# Minibinder edits against a Paenibacillus nucleotidyl transferase AbiEii/AbiGii toxin family protein

Target sequence: MRHIYRVTEAIHSKGISYAIGGSGLLLSLGLISAMNDWDVMTEAPLDALIASLYKERIEVLPSGDEPFNSQYRLLVQTDDKPIEIIGSFQLKTDSGIARLPAISAHIWKGLAIASPEVWAVAYELMMRPHKAELLWTYLKVNGWHPDICTKLLQEPLPSAIRSKLEQFMISNP

Starting binder sequence: MEVVEHYLRVILQLIDRGMSPQNVAMIAELIPRARRHIEELPPADRERARRQLDRLVRREARERREARRRQ

The two are predicted to dock like this:
């Protein structure tokens, strides 16, 4: 945990907002018991990240293979779990490019944690339906945020994913 | 100087990875930021840092020409 605190404090001290997604989100919700890496979302430009992380060993990576379309990725090398920073998280769909916002939904152990709604959609688009279903089920049992669902419905989502969000919008949160 | 050296290291990494459109765009974004940091250095360090960045800019230009020739 010490490396994620060091990295998130470095970027936060420069006024950069972030949100922990991926396995860190799932762990924060009690949906998994162990994780192998950290995924950090941000909307900040690459330059701001490079400047704030000048004490770290970083590697600037391309957005990755399809469906990934993010503005940038940074790998922060540690002697423990790798920390990947995803700049302006975006994924390709058959209808366009879906923007997946770095919304902080709650605080867990002092870390800003991303939206389960955003990452349920992200896991679907990344062809990880098992992890997506953990979040869909969590949202059905524990509630959802209509504002976040409305924001996601503005993106070019496949109809199956769109329908899941629309079901929430016709139900009570 | 530490921030300047960090920028130079990142720019070099991008050049070494190749002249993809994404890498070219990222390098183009970072060069003016590196220049701003260099101009904020004490005078004793500025000329050395300018020469280091200028070498990377020339290398990037050469790598772009060579990549275009191979197309």
């Amino acid at each position: 945990m010490r490396h994620i605190y060091r990295v998130t404090e470095a970027i936060h001290s420069k006024g950069i907002s972030y949100a922990i997604g991926g396995s860190g989100l799932l762990l924060s919700l009690g949906l998994i018991s162990a994780m192998n890496d950290w995924d950090v979302m941000t909307e900040a430009p690459l330059d701001a990240l490079i400047a704030s992380l000048y004490k770290e060993r970083i590697e600037v990576l391309p957005s990755g293979d399809e469906p990934f379309n993010s503005q940038y990725r940074l790998l922060v090398q540690t002697d423990d779990k790798p920390i990947e920073i995803i700049g302006s998280f975006q994924l390709k769909t058959d209808s366009g490019i879906a923007r997946l916002p770095a919304i902080s939904a709650h605080i867990w152990k002092g870390l800003a944690i991303a939206s389960p709604e955003v990452w349920a959609v992200a896991y679907e688009l990344m062809m990880r339906p098992h992890k997506a279903e953990l979040l869909w089920t969590y949202l059905k049992v524990n509630g959802w945020h209509p504002d976040i669902c409305t924001k996601l419905l503005q993106e070019p989502l496949p109809s199956a994913i769109r329908s899941k969000l629309e079901q929430f919008m016709i139900s009570n949160p | 100087m530490e921030v300047v050296e960090h920028y130079l290291r990142v720019i070099l990494q991008l050049i070494d990875r190749g002249m993809s459109p994404q890498n070219v765009a990222m390098i183009a974004e970072l060069i003016p930021r590196a220049r701003r940091h260099i101009e904020e250095l004490p005078p004793a360090d500025r000329e050395r840092a300018r020469r280091q960045l200028d070498r990377l800019v020339r290398r990037e230009a050469r790598e772009r020409r060579e990549a275009r020739r191979r197309q």

All structures and binding effects described here, however plausible, were computed rather than measured.

## Round 1: E29D

The predicted effect of E29D on binding, judged against the starting design (the first parent), was neutral. In the binder's second helix, E29 had only grazed target L46 and D47, and the shorter aspartate made no steady contact. Binder L30 also lost contact with target L46, at no evident cost. The edit was not kept.

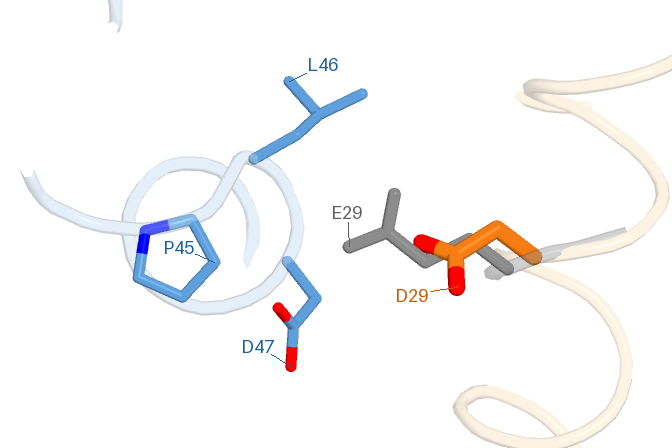
E29D near target P45, L46 and D47, with the old side chain in gray, the new one in orange and target residues in blue. The close-ups each come from a single predicted structure, whose polar contacts are dashed; the discussion ignores those that don't recur across predictions.

## Round 2: V10K

V10K was classified as affinity-reducing in the prediction and was dropped. In the binder's first helix, V10 had rested against a hydrophobic patch formed by target I50, I58 and V60. The lysine variant could not be placed reliably, probably because a charge is costly to bury among those side chains.

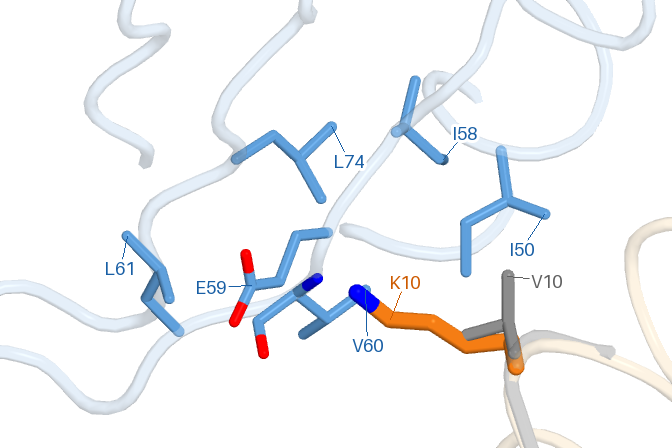
V10K laid onto the parent's pose, near target I50, I58 and V60.

## Round 3: R17W

Following R17W, the target was predicted to be bound worse than by the parent. R17, further along the first helix, had formed a salt bridge with target E59 and a hydrogen bond to the backbone of target V60. Tryptophan cannot supply that charge pairing, which may explain why no dependable binding mode emerged. Arginine was retained.

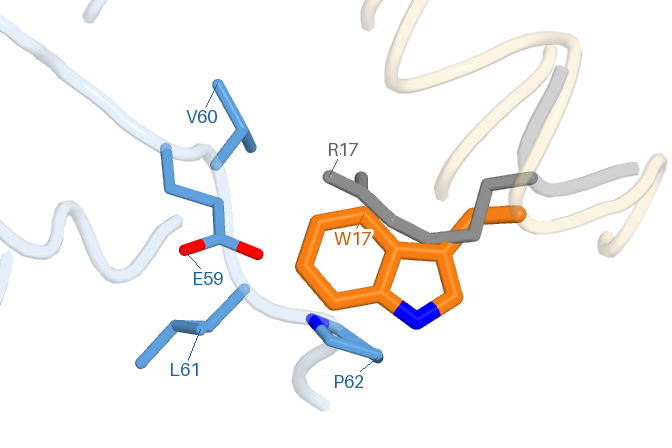
R17W near target E59, V60 and P62.

## Round 4: Y7F

The Y7F variant was predicted to engage the target far more strongly than the parent did. In the first helix, Y7 had leaned on target I50 and A51 and hydrogen-bonded to the backbone of target D47. Phenylalanine gave up that bond but lay against all three residues, suggesting that the site suited a plain aromatic ring better than one bearing a hydroxyl.

Binder V3 gained contact with target A51, and binder H6 bonded to the target E56 backbone, while binder V10 and Q22 lost contact with target V60 and P62, respectively. This variant became the parent.

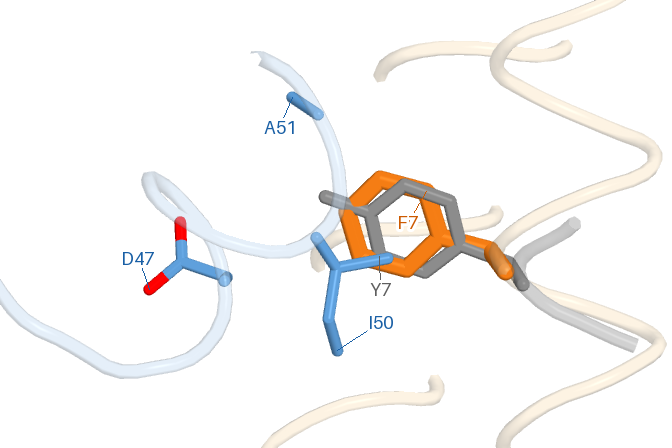
Y7F near target D47, I50 and A51.

## Round 5: Q22N

With Q22N, computed binding came out far weaker than for the parent. Q22, in the second helix, had lain against target S63 and hydrogen-bonded to both its backbone and side chain. The shorter asparagine only brushed that loop residue. Binder H6 also lost its bond to target E56, although binder V10 regained target V60. The lost hydrogen bonds may have accounted for the decline in this parent, and the edit was discarded.

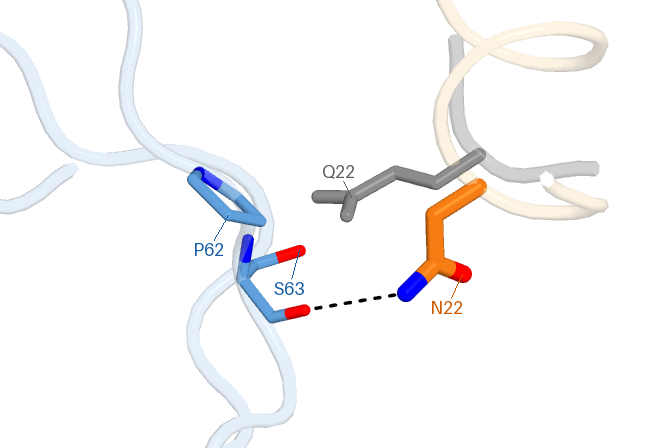
Q22N near target P62 and S63.

## Round 6: Q13V/R33N

The predicted effect of Q13V/R33N was a large reduction in binding. Binder Q13 had lain beside target E59 and hydrogen-bonded to the backbone of I58 and V60 in the same strand, while binder R33 had formed a salt bridge with target D47. A valine side chain cannot hydrogen-bond, and asparagine carries no charge. The variant had no trustworthy pose, and the loss could not be assigned to either edit. Neither was kept.

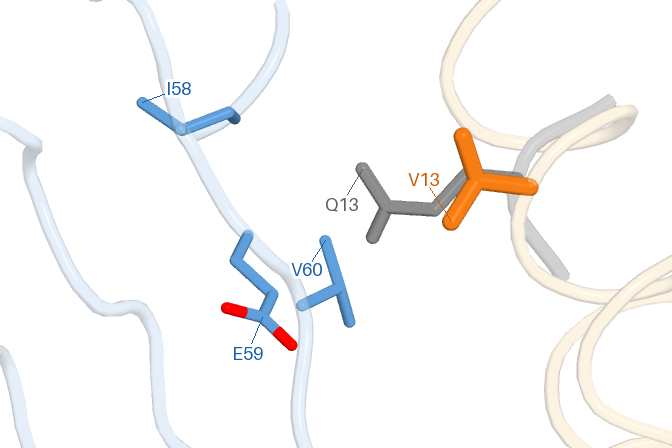
Q13V near target I58, E59 and V60.

## Round 7: H6W/Q22A

H6W/Q22A was classified as strongly affinity-reducing in the prediction. Binder H6 had nestled among target I50, Y54 and I58, with hydrogen bonds to the backbone of I50 and E56. Tryptophan may have been too bulky there, and alanine could not reproduce the bonds from binder Q22 to target S63. The modelled complex was too uncertain to interpret, and both edits were dropped with their effects unresolved.

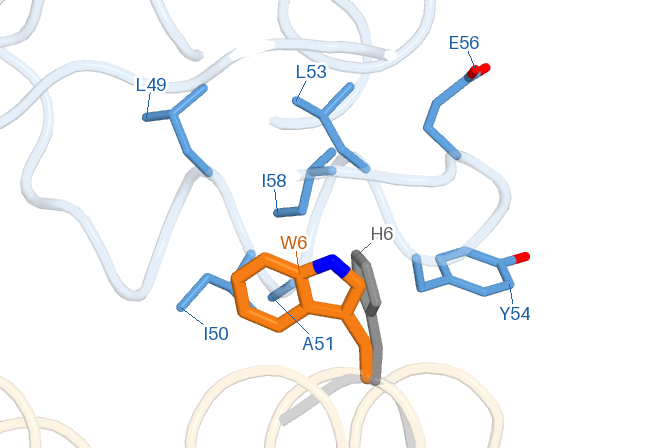
H6W laid onto the parent's pose, near target I50, Y54, E56 and I58.

## Round 8: R17K

Following R17K, the target was predicted to be bound about as well as by the parent. Lysine preserved both the salt bridge with target E59 and the hydrogen bond to the target V60 backbone. Taken with R17W, this suggested that the position needed a long, positively charged side chain. The parent was unchanged.

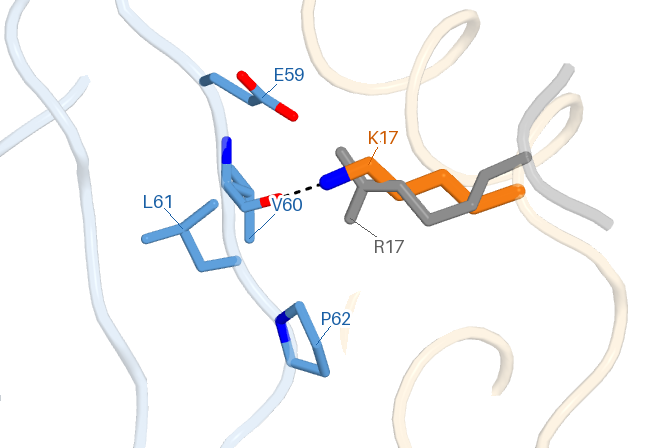
R17K near target E59 and V60.

## Round 9: H6Q

The H6Q variant was predicted to engage the target far more strongly than the parent did. Like histidine, glutamine fitted among target I50, Y54 and I58 and bonded to the target E56 backbone, but its other backbone partner was target L53 instead of I50. A flexible amide may have met this stretch of backbone at a better angle than a rigid ring, although the contacts changed little for so large a gain. H6Q was carried forward alongside Y7F.

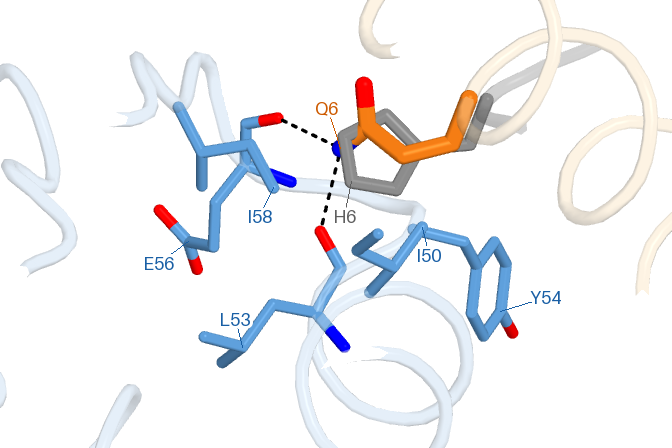
H6Q near target I50, L53, Y54, E56 and I58.

## Round 10: L14K

With L14K, computed binding came out far weaker than for the parent. Binder L14 had made a nonpolar contact with target V60, whereas lysine hydrogen-bonded to that residue's backbone. Binder Q13 and R17 lost their own bonds to the same backbone, and R17 lost contact with target P62.

Lysine thus appeared to displace established interactions as well as removing a hydrophobic one. New salt bridges from binder R17 and R36 to target E59 and D47, respectively, did not compensate, and leucine was retained.

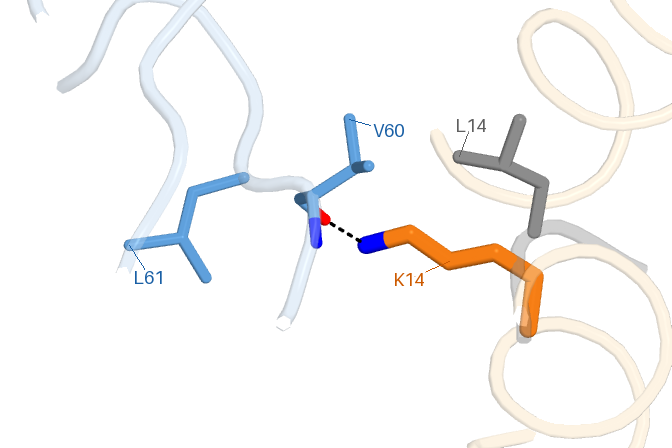
L14K near target V60 and L61.

## Round 11: F7I/R9K

The predicted effect of F7I/R9K was a large reduction in binding. Binder F7 had spanned target D47, I50 and A51, but isoleucine reached only I50. Neither arginine nor lysine at binder position 9 touched the target steadily, so loss of the ring was the likelier cause, though it was not tested alone. Contacts also shifted elsewhere, with binder M26 leaving target Y72 and binder H37 bonding to target D47. Both edits were discarded.

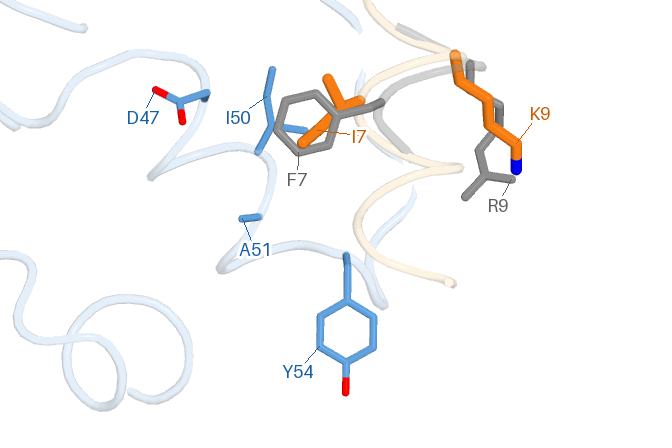
F7I/R9K, with target D47, I50, A51 and Y54.

## Round 12: V10E

V10E was classified as strongly affinity-reducing in the prediction and was dropped. Valine had sat against target I50 and I58, and the glutamate variant could not be positioned with confidence. Charges of both signs had now fared poorly here, consistent with a need for a nonpolar side chain.

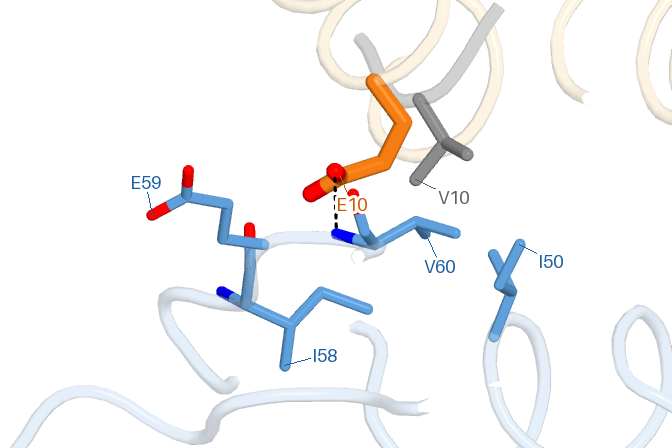
V10E near target I50, I58, E59 and V60.

## Round 13: L30Y

Following L30Y, the target was predicted to be bound far worse than by the parent. From the second helix, L30 had covered target L46, D47 and I50, whereas tyrosine touched only L46. The larger, rigid ring probably could not settle against the target helix as leucine had. The edit was not kept.

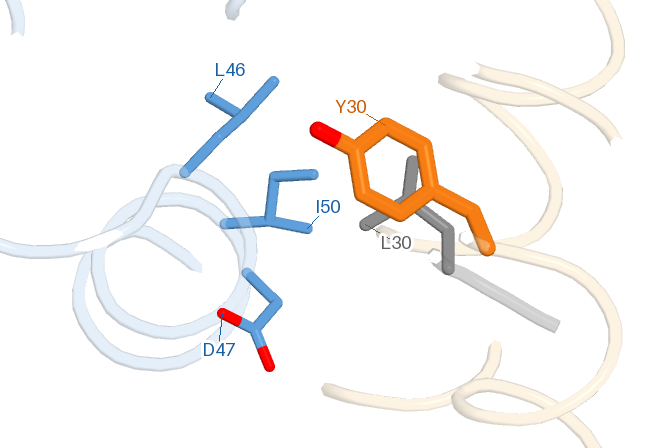
L30Y near target L46, D47 and I50.

## Round 14: Q22N

The Q22N variant, now made in the parent carrying H6Q, was predicted to engage the target about as strongly as that parent did. Glutamine had hydrogen-bonded to the target S63 side chain, and this time asparagine did too. The contrast with round 5 suggested that keeping a bond to S63 mattered more than side-chain length itself. Glutamine was retained.

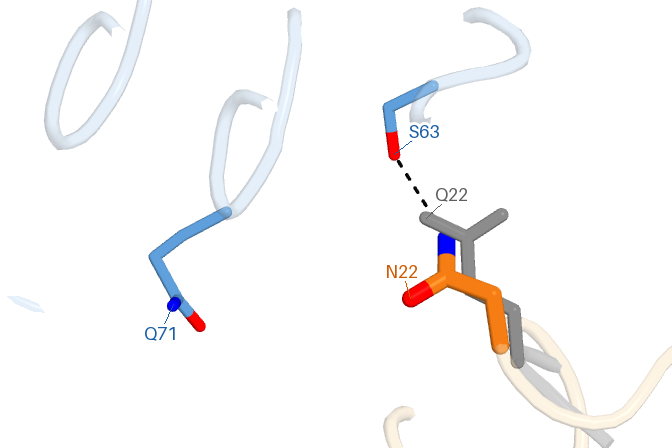
Q22N near target S63 and Q71.

## Round 15: E2D/E29Y

With E2D/E29Y, computed binding came out stronger than for the parent. At binder position 2, aspartate touched target Y54 as glutamate had. Binder E29 had made no steady contact, whereas tyrosine lay against target D47 and hydrogen-bonded to it, while also removing a negative charge near that acidic residue.

Binder R17 regained its salt bridge with target E59, and binder M26 lost contact with target Y72. The contacts pointed to E29Y as the likelier contributor, but neither edit was isolated. Both were carried forward.

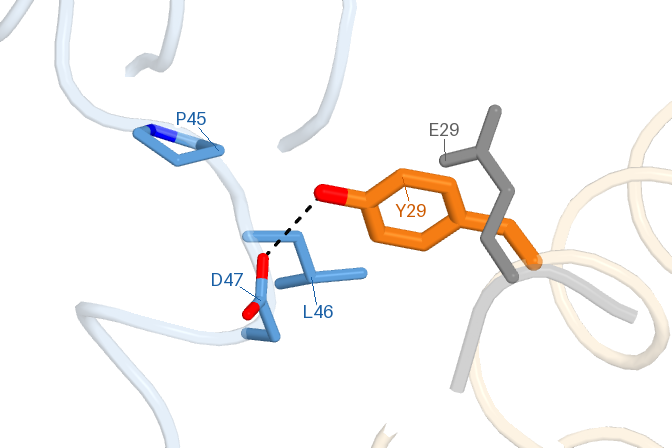
E29Y near target P45, L46 and D47.

## Round 16: Q13H

The predicted effect of Q13H on binding was neutral. Glutamine's hydrogen bond to the target I58 backbone gave way to histidine resting against target E59, and binder D2 lost contact with target Y54. The backbone bond was apparently replaceable in this parent, but the edit brought no advantage and was not kept.

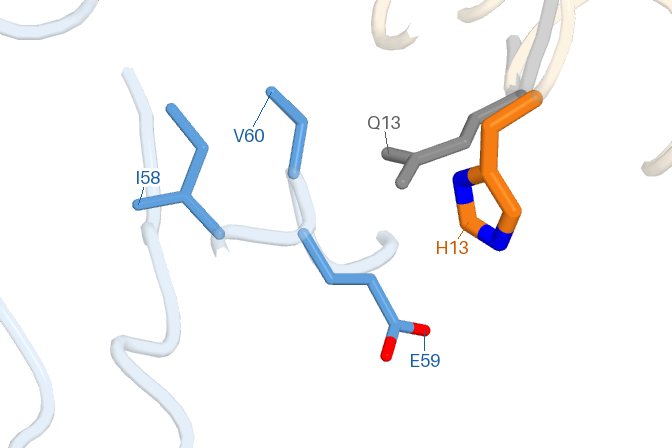
Q13H near target I58, E59 and V60.

## Round 17: V3I/F7Y

V3I/F7Y was classified as strongly affinity-reducing in the prediction. At binder position 3, isoleucine kept valine's contacts with target A51 and Y54. Tyrosine at position 7 restored the hydrogen bond to the target D47 backbone but lost contact with A51.

Binder D2 and V10 came away from target Y54 and I50, respectively, and binder M26 moved from target L46 toward L61 and P62. The result agreed with the preference for phenylalanine in round 4, although V3I may have contributed. Both edits were dropped.

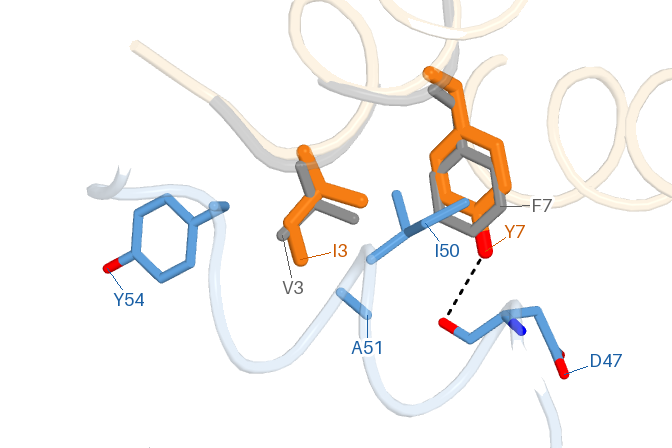
V3I/F7Y near target D47, I50, A51 and Y54.

## Round 18: R9H

Following R9H, the target was predicted to be bound about as well as by the parent. In this parent, binder R9 had sat close to the like-charged target R57, whereas histidine only skimmed target I58. Binder D2 also lost contact with target Y54. Relieving the apparent repulsion brought no net benefit, and the edit was not adopted.

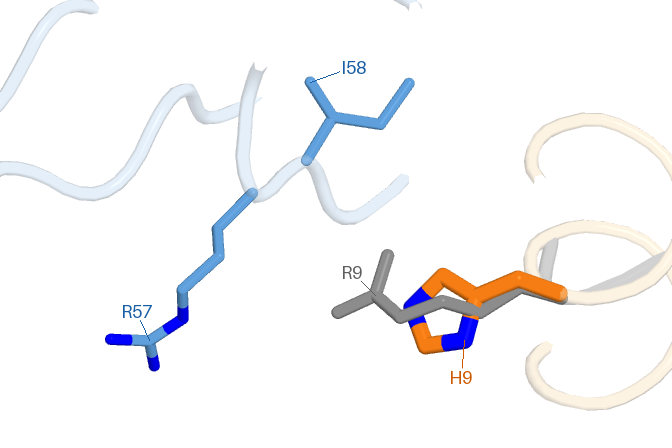
R9H near target R57 and I58.

## Final design: E2D/H6Q/Y7F/E29Y

The best design was the one from round 15. Its interface was modelled with confidence, and it was predicted to bind far better than the starting design.

Final binder sequence: MDVVEQFLRVILQLIDRGMSPQNVAMIAYLIPRARRHIEELPPADRERARRQLDRLVRREARERREARRRQ

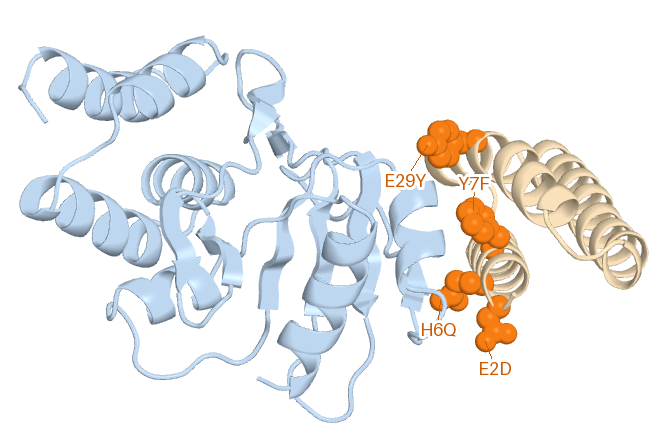
The whole final complex, with the target in pale blue, the binder in pale orange and side chains that differ from the start as orange spheres.

## What the predictions favored

The predictions favored nonpolar cover for target L46, I50, A51, Y54, I58 and V60. In the binder, this meant phenylalanine at position 7, valine at 10 and leucine at 14 and 30, supported by V3 and M26.

Around this core, they favored glutamine at binder position 6 to meet the backbone of target L53 and E56, arginine or lysine at 17 for target E59, and an amide at 22 able to reach target S63. Target D47 was met by binder R33 and Y29, although neither residue's contribution was isolated. Binder positions 9 and 13 each tolerated histidine.

The edits to avoid, according to the predictions, were charges at binder positions 10 and 14, tryptophan at 17, and tyrosine at 7 or 30. An added hydrogen bond or salt bridge was no assurance of better predicted binding when nonpolar contact was lost with it.